The starting design is a nanobody set against a DNA-binding response regulator of the OmpR family from Planctomycetota, with all three CDR loops touching the target. Every structure and binding outcome here is computed, not measured in a laboratory.

Target sequence: MSDQDEPLRLKDKKILVVDDDPEIRAAIDHALQAEGALTQVCGDGNSAVRICEGDPPDLVVLDMMLPKRSGFLVLEKVKKFESAPRVIMVTANEGKRHQQYAENLEVDGYLLKPVRLERLITLAEDLLGGD

Starting nanobody: EVQLVESGGRLVRTGGSLRLSCAASGFIPFVLAMGWFRQAPGKEREVVAAIQTRKGKTWHADFVKGRFTISRDNAKNTVYLQMNSLKPEDTAVYYCAAANSVRGGSERSYEYWGQGTQVTVSS

Backbone model:
Amino acid sequence: MSDQDEPLRLKDKKILVVDDDPEIRAAIDHALQAEGALTQVCGDGNSAVRICEGDPPDLVVLDMMLPKRSGFLVLEKVKKFESAPRVIMVTANEGKRHQQYAENLEVDGYLLKPVRLERLITLAEDLLGGD
Amino acid sequence: EVQLVESGGRLVRTGGSLRLSCAASGFIPFVLAMGWFRQAPGKEREVVAAIQTRKGKTWHADFVKGRFTISRDNAKNTVYLQMNSLKPEDTAVYYCAAANSVRGGSERSYEYWGQGTQVTVSS
């Protein structure tokens, strides 16, 4: 096993993972950490807003269907912050109306569940400039 | 099934102009940006320009800045590349592509690709 196989694609990028499913949340968290990201996780929309306000991440990976505060309401709120994060929204819903609404709220990326982890890392790398 | 169809590629003289079009064959879910790429013989495919589908914010590669302009018809889901002051080095197959991120600066972020249209610029 090589000590140096691949460069870290998300080294030192601060990423918040928001999903109420603990298995999905852990899988995404692990994949991001494997690429060098500094991650935080939470399971509800109110916690997501609080974290973004108090310790702003570079990127939020945001489930659309959350308890307490929906993903759309989280997106709307965090995009009004002065140092608004990039947001990749993850959804099971392929509907045109949901996508148009997310675009109106300035979502930066949009993925269909089940989350393809390589796709997520690629979008995060692209949105964060890969520096 | 989503298809992107390019049109407008042809032979033009140096200094000439050409407009490429790209039409989508329906709603493309998860698309936030569209772009034009080109591939000259023996070279890697490279991004030429990109446009955000919602806000219309554009980006152009330095090698075409001032000469090429990307634009979009919001009503028809059609993207254009206006190419002015063409040079022989612009000869390539031009591809339309769609990305599920607003940046669209990396080939890897584009999921949907057209078949390409040939542009040939003669001396």

Numbering is sequential along each chain. In the binder's CDR3, Asn100 and Val102 pair their backbones with a target strand at Tyr110 and Asp108, while the rest of the loop meets the helix bearing target Arg119 and Asp126. CDR1 rests Phe30 against target Tyr110 and Leu112, and CDR2 adds polar contacts. Each mutant is built from, and compared with, the best design so far, called the reference.

## Mutant 1

Q: What is your best estimate: does Phe30Met+Leu32Asn strengthen, weaken or preserve binding?

A: It weakens it, by this estimate. In the reference, Phe30 lies against target Tyr110 and Leu112, and Leu32 against target Glu103 and Gly109. The mutant cannot be placed reliably, so a loss of nonpolar packing is only an inference.

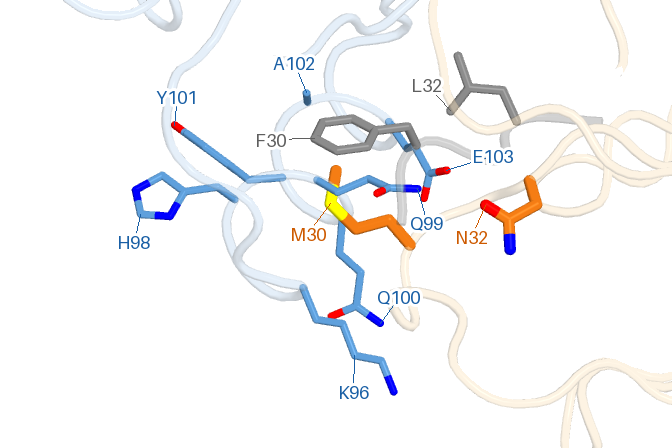
Phe30Met+Leu32Asn is laid onto the reference pose near target Gln99 and Glu103, with old side chains gray, new ones orange and target residues blue. The close-ups each come from a single predicted structure, whose polar contacts are dashed; the discussion ignores those that don't recur across predictions.

## Mutant 2

Q: Any binding penalty from Val31Ala+Asn100Tyr?

A: Yes, a predicted penalty. Val31's backbone originally hydrogen-bonds to target Gln99, and Asn100 sits among target Tyr110, Arg119 and Leu123. Tyrosine may be too bulky there, but no dependable structure emerges to show it.

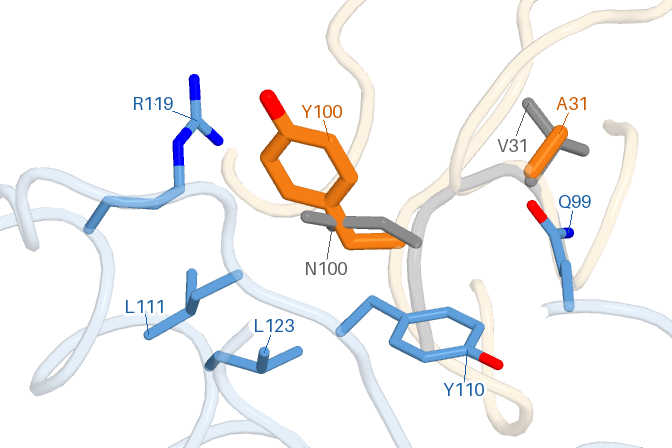
Val31Ala+Asn100Tyr is shown with target Gln99, Tyr110, Arg119 and Leu123.

## Mutant 3

Q: If we swap in Pro29Leu+Ser109Arg, does the binder hold on any differently?

A: Yes, it is predicted to lose hold. Pro29 only grazes the target, while Ser109 lies between target Arg119 and Asp126. The new arrangement is uncertain; arginine might repel Arg119, or losing proline might loosen CDR1.

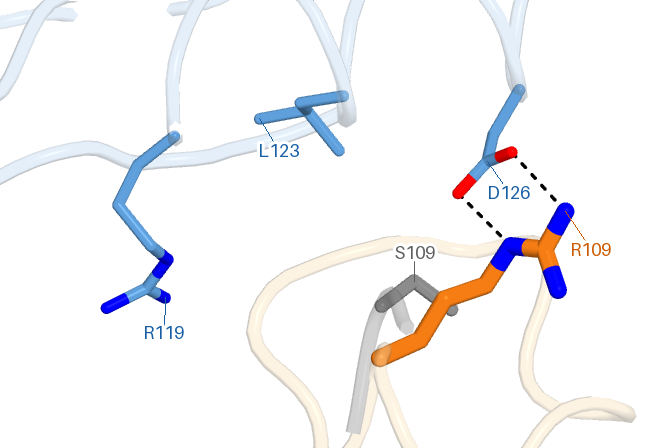
Ser109Arg is shown with target Arg119, Leu123 and Asp126.

## Mutant 4

Q: Is the Ile28Phe+Ser109Asp mutant a stronger binder?

A: No, it is modelled as weaker. Ile28 merely brushes target Gln99, whereas Ser109 rests on target Asp126, which an aspartate could repel. With paired replacements and no trustworthy placement, the cause stays open.

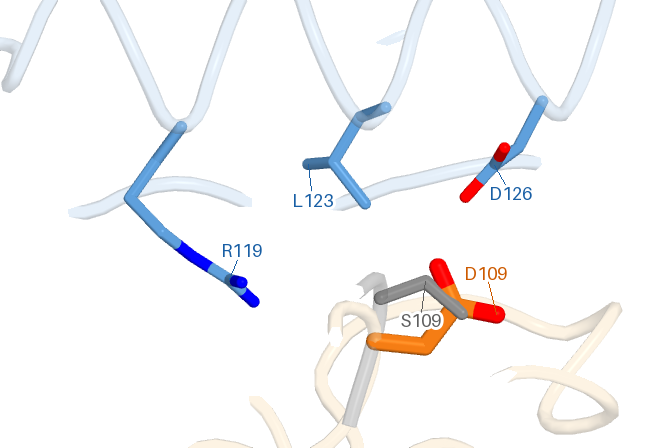
Ser109Asp appears beside target Arg119, Leu123 and Asp126.

## Mutant 5

Q: How would you describe the impact of Val102Glu+Ser106Tyr on binding?

A: Negative, the prediction suggests. Val102 lies against target Asp108, and Ser106 hardly reaches target Asp126. Glutamate would plausibly bring two negative charges together, though the mutant's contacts are unresolved.

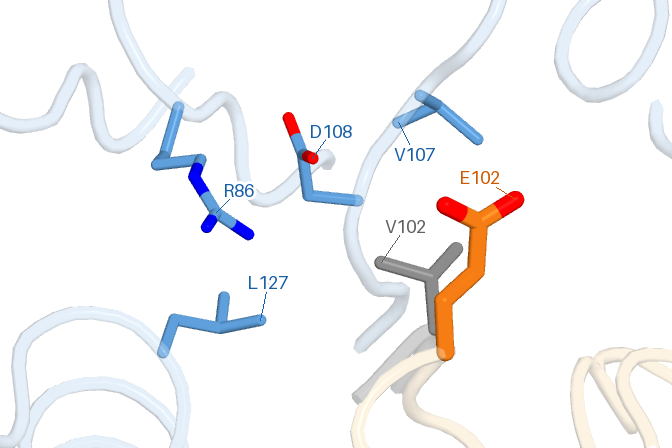
Val102Glu is shown with target Arg86, Asp108 and Leu127.

## Mutant 6

Q: Would you estimate that Arg54Met+Glu111Asp strengthens, weakens or preserves binding?

A: It weakens it, by this estimate. Methionine cannot reproduce Arg54's hydrogen bond to target Asn104, and a shorter acid might strain Glu111's salt bridges to target Arg116 and Arg119. No reliable structure separates these possibilities.

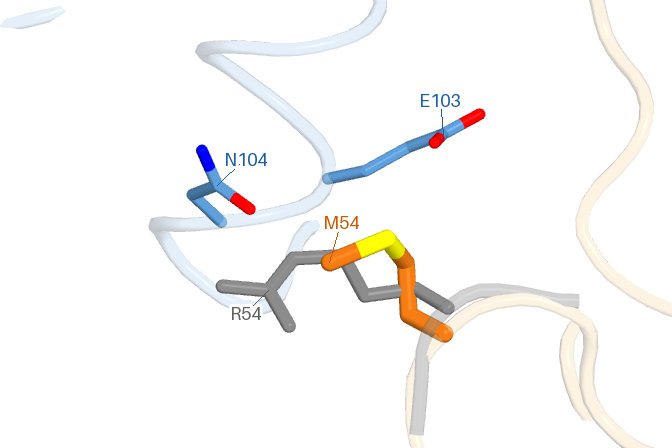
Arg54Met appears beside target Glu103 and Asn104.

## Mutant 7

Q: Any binding penalty from Lys55His?

A: None is predicted, and no bonus either. A salt bridge to target Glu106 becomes a hydrogen bond and packing with the same residue, apparently an even trade. The starting design remains the reference.

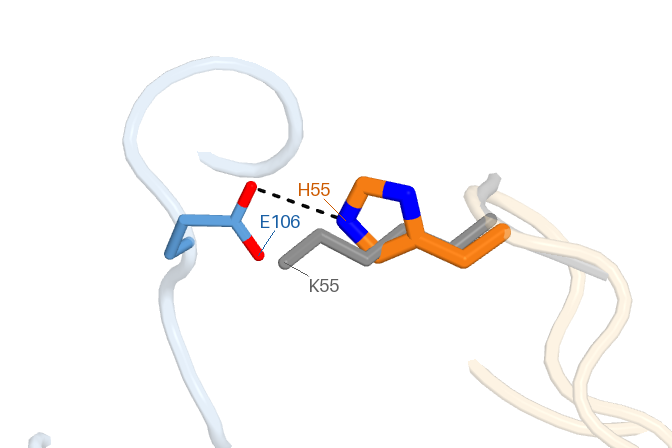
Lys55His is shown with target Glu106.

## Mutant 8

Q: With Val31Leu+Ser101Trp swapped in, does the binder's grip change?

A: Yes, its predicted grip loosens. Val31 meets target Gln99 through its backbone, while Ser101 hydrogen-bonds to target Asp126 and touches Leu127. Tryptophan may crowd that helix, although the mutant's position is too uncertain to tell.

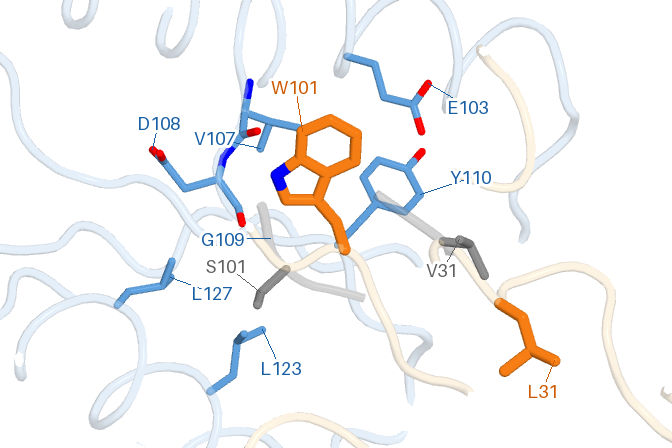
Val31Leu+Ser101Trp is shown with target Glu103, Tyr110, Leu123 and Leu127.

## Mutant 9

Q: Is the Arg103Ala+Gly104Met mutant a stronger binder?

A: Yes, it is predicted to be stronger, and it becomes the reference. Both positions give up hydrogen bonds to target Asp126; Ala103 still touches it, while Met104 finds no lasting partner. Elsewhere, binder Leu32 gains packing with target Val107 and Asp108, and binder Phe27 with target Gly95. The local contacts do not explain the gain, which may reflect better seating overall.

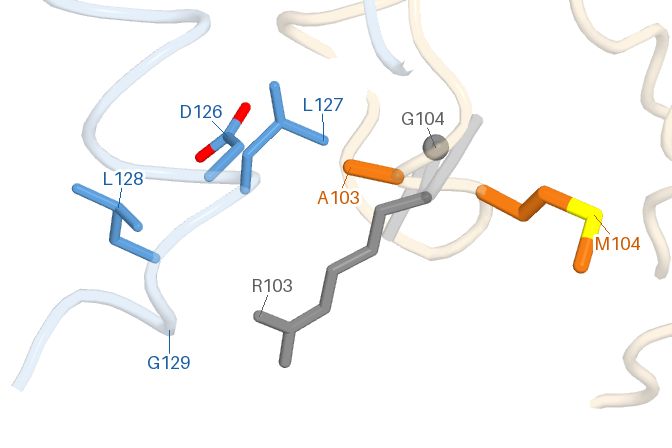
Arg103Ala+Gly104Met appears beside target Asp126, Leu127 and Gly129.

## Mutant 10

Q: What impact does Phe30Asn+Val102Glu have on binding?

A: Strongly negative, as computed. The reference has Phe30 against target Tyr110 and Leu112, and Val102 against target Asp108. No credible placement is found, but a polar amide on a greasy patch and an acid beside an acid are both plausible liabilities.

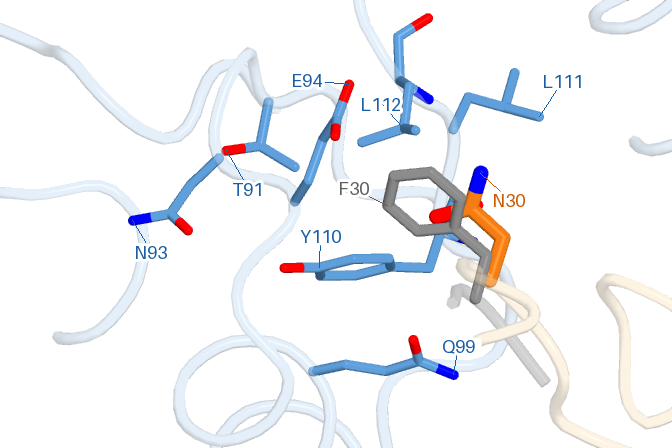
Phe30Asn is shown with target Thr91, Tyr110 and Leu112.

## Mutant 11

Q: By your best estimate, does Asn100Leu strengthen, weaken or preserve binding?

A: It strengthens it, by this estimate, and is carried forward. Leucine keeps the backbone pairing with target Tyr110, drops asparagine's other hydrogen bonds to Tyr110 and Arg119, and nestles against Tyr110 and Leu112. Some CDR1 and CDR2 contacts also disappear. This lone replacement suggests that the site rewards a moderately sized hydrophobic side chain over a polar one.

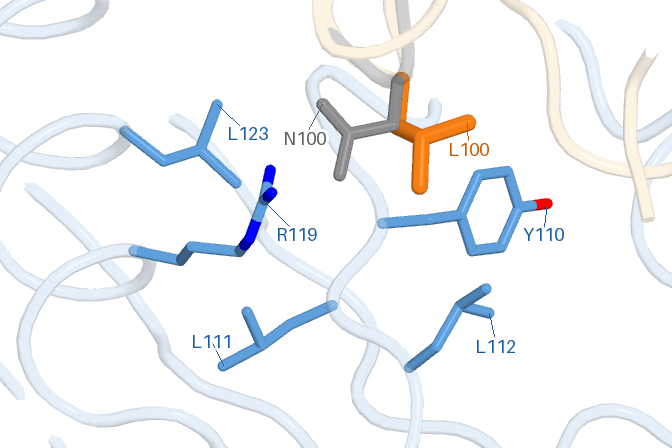
Asn100Leu is shown with target Tyr110, Leu112, Arg119 and Leu123.

## Mutant 12

Q: Any binding penalty from Ala103Arg+Met104Gly?

A: Yes, a large predicted penalty, so the reference stands. Where Ala103 simply touched target Asp126, the restored arginine hydrogen-bonds to the backbones of Asp126 and Gly129, and the glycine bonds to Asp126. However, binder Arg108 loses its salt bridge to Asp126, and binder Ser109 its hydrogen bond. Parts of CDR3 may compete for this target residue, so new bonds need not mean a net gain.

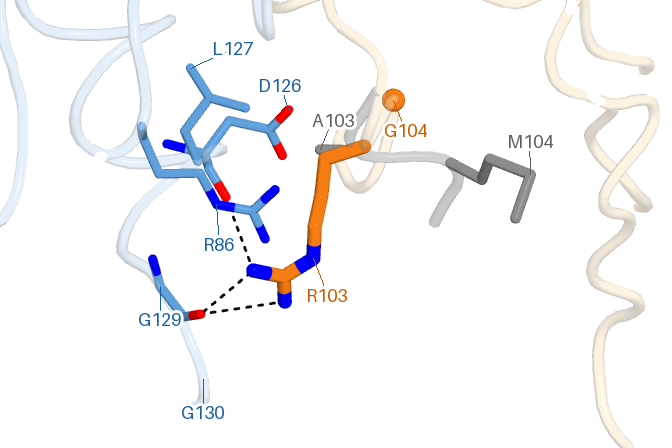
Ala103Arg+Met104Gly appears with target Arg86, Asp126 and Gly129.

## Mutant 13

Q: If we swap in Phe30Leu+Ser109Asn, does the binder hold on any differently?

A: Yes, it is predicted to hold on better, making this the reference. Leu30 keeps target Tyr110 but trades phenylalanine's other partners for target Tyr101, which binder Pro29 now also touches. Asn109 retains serine's hydrogen bond to target Asp126 and adds packing. Either replacement could supply the benefit.

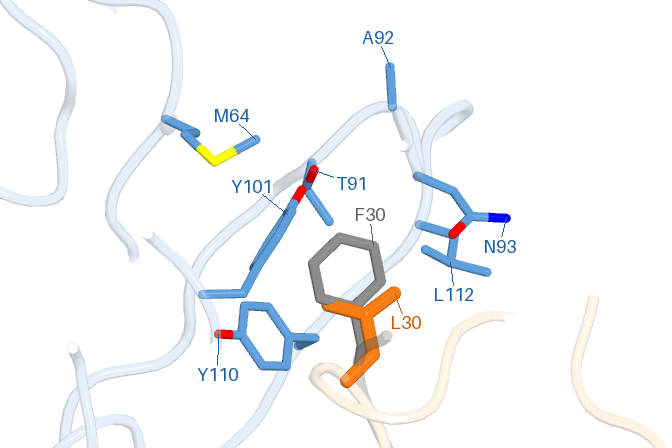
Phe30Leu is shown with target Thr91, Tyr101, Tyr110 and Leu112.

## Mutant 14

Q: Is the Gly105Arg+Glu111Asp mutant a stronger binder?

A: Yes, it is modelled as stronger, and both replacements are kept. Gly105 had no stable partner, whereas Arg105 lies against the target's terminal Asp131 and bonds to it through its own backbone. Binder Ala103 and Met104 now engage Asp131 too. Asp111 keeps the salt bridge to target Arg119 but loses packing there. Since Glu111Asp also appeared in a losing pair, the Asp131 contacts are a tempting but unproven explanation.

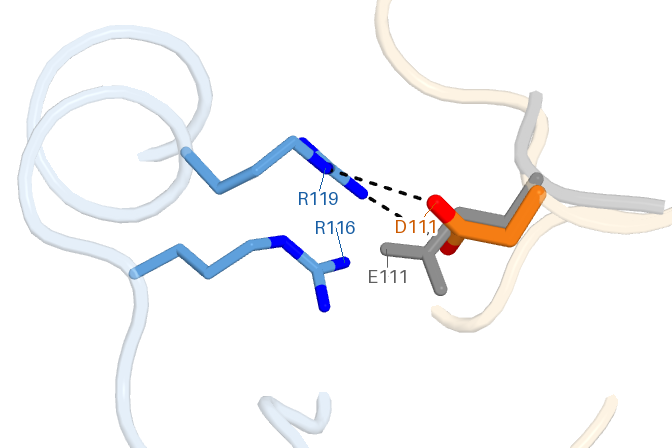
Glu111Asp appears beside target Arg116 and Arg119.

## Mutant 15

Q: How would you describe the impact of Leu30Tyr+Ala103Arg on binding?

A: Negative, according to the prediction, so neither is kept. Tyr30 hydrogen-bonds to target Thr91 but gives up leucine's contact with target Tyr101. Arg103 adds a salt bridge to target Asp131 yet approaches the like-charged target Arg86, and binder Met104 loses its bond to Asp131. These costs may outweigh the added contacts.

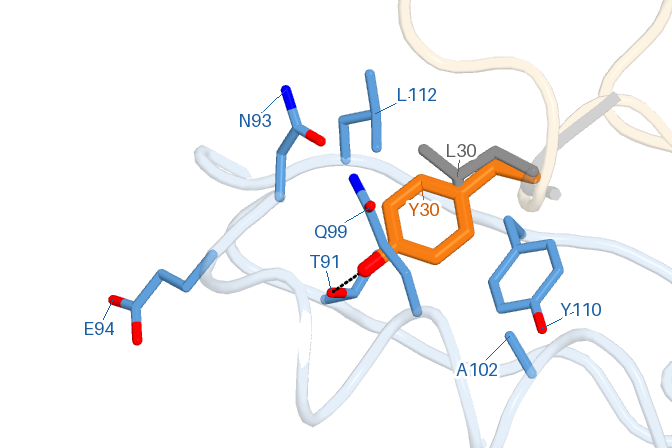
Leu30Tyr is shown with target Thr91, Asn93, Tyr110 and Leu112.

## What the predictions favor

The best design is mutant 14: EVQLVESGGRLVRTGGSLRLSCAASGFIPLVLAMGWFRQAPGKEREVVAAIQTRKGKTWHADFVKGRFTISRDNAKNTVYLQMNSLKPEDTAVYYCAAALSVAMRSERNYDYWGQGTQVTVSS

It carries Phe30Leu+Asn100Leu+Arg103Ala+Gly104Met+Gly105Arg+Ser109Asn+Glu111Asp and is predicted to bind far better than the start, with a confidently modelled interface.

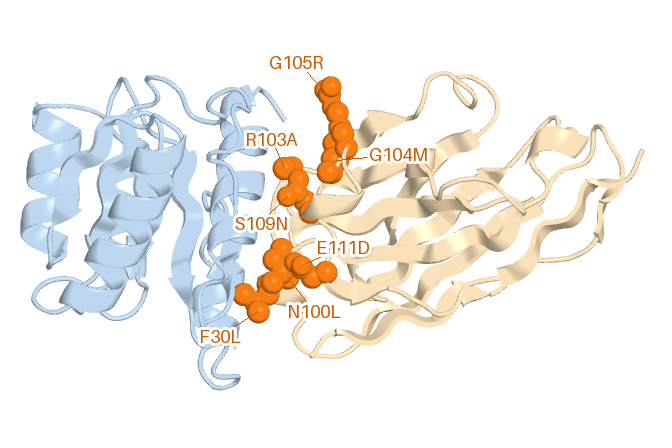
The final complex has the target pale blue and the binder pale orange, with side chains that differ from the start as orange spheres.

The predictions favor backbone pairing from binder positions 100 and 102 to target Tyr110 and Asp108, surrounded by medium-sized hydrophobic side chains. Leucine at 100 has the clearest support. Binder Leu30, Leu32 and Val102 complete this patch, with Phe27 and Pro29 against target Tyr101.

Along the target's last helix and tail, the favored contacts are more polar. Binder Arg108 pairs with target Glu125 and Asp126, the neutral Asn109 bonds to Asp126, and an acid at 111 meets target Arg119. The binder's Ala103, Met104 and Arg105 gather around target Asp131.

The cautions all come from paired replacements and are therefore tentative. In the binder, the predictions lean against polar side chains at 30 and 32, large aromatics at 100 and 101, an acid at 102, arginine at 103, and either charge at 109.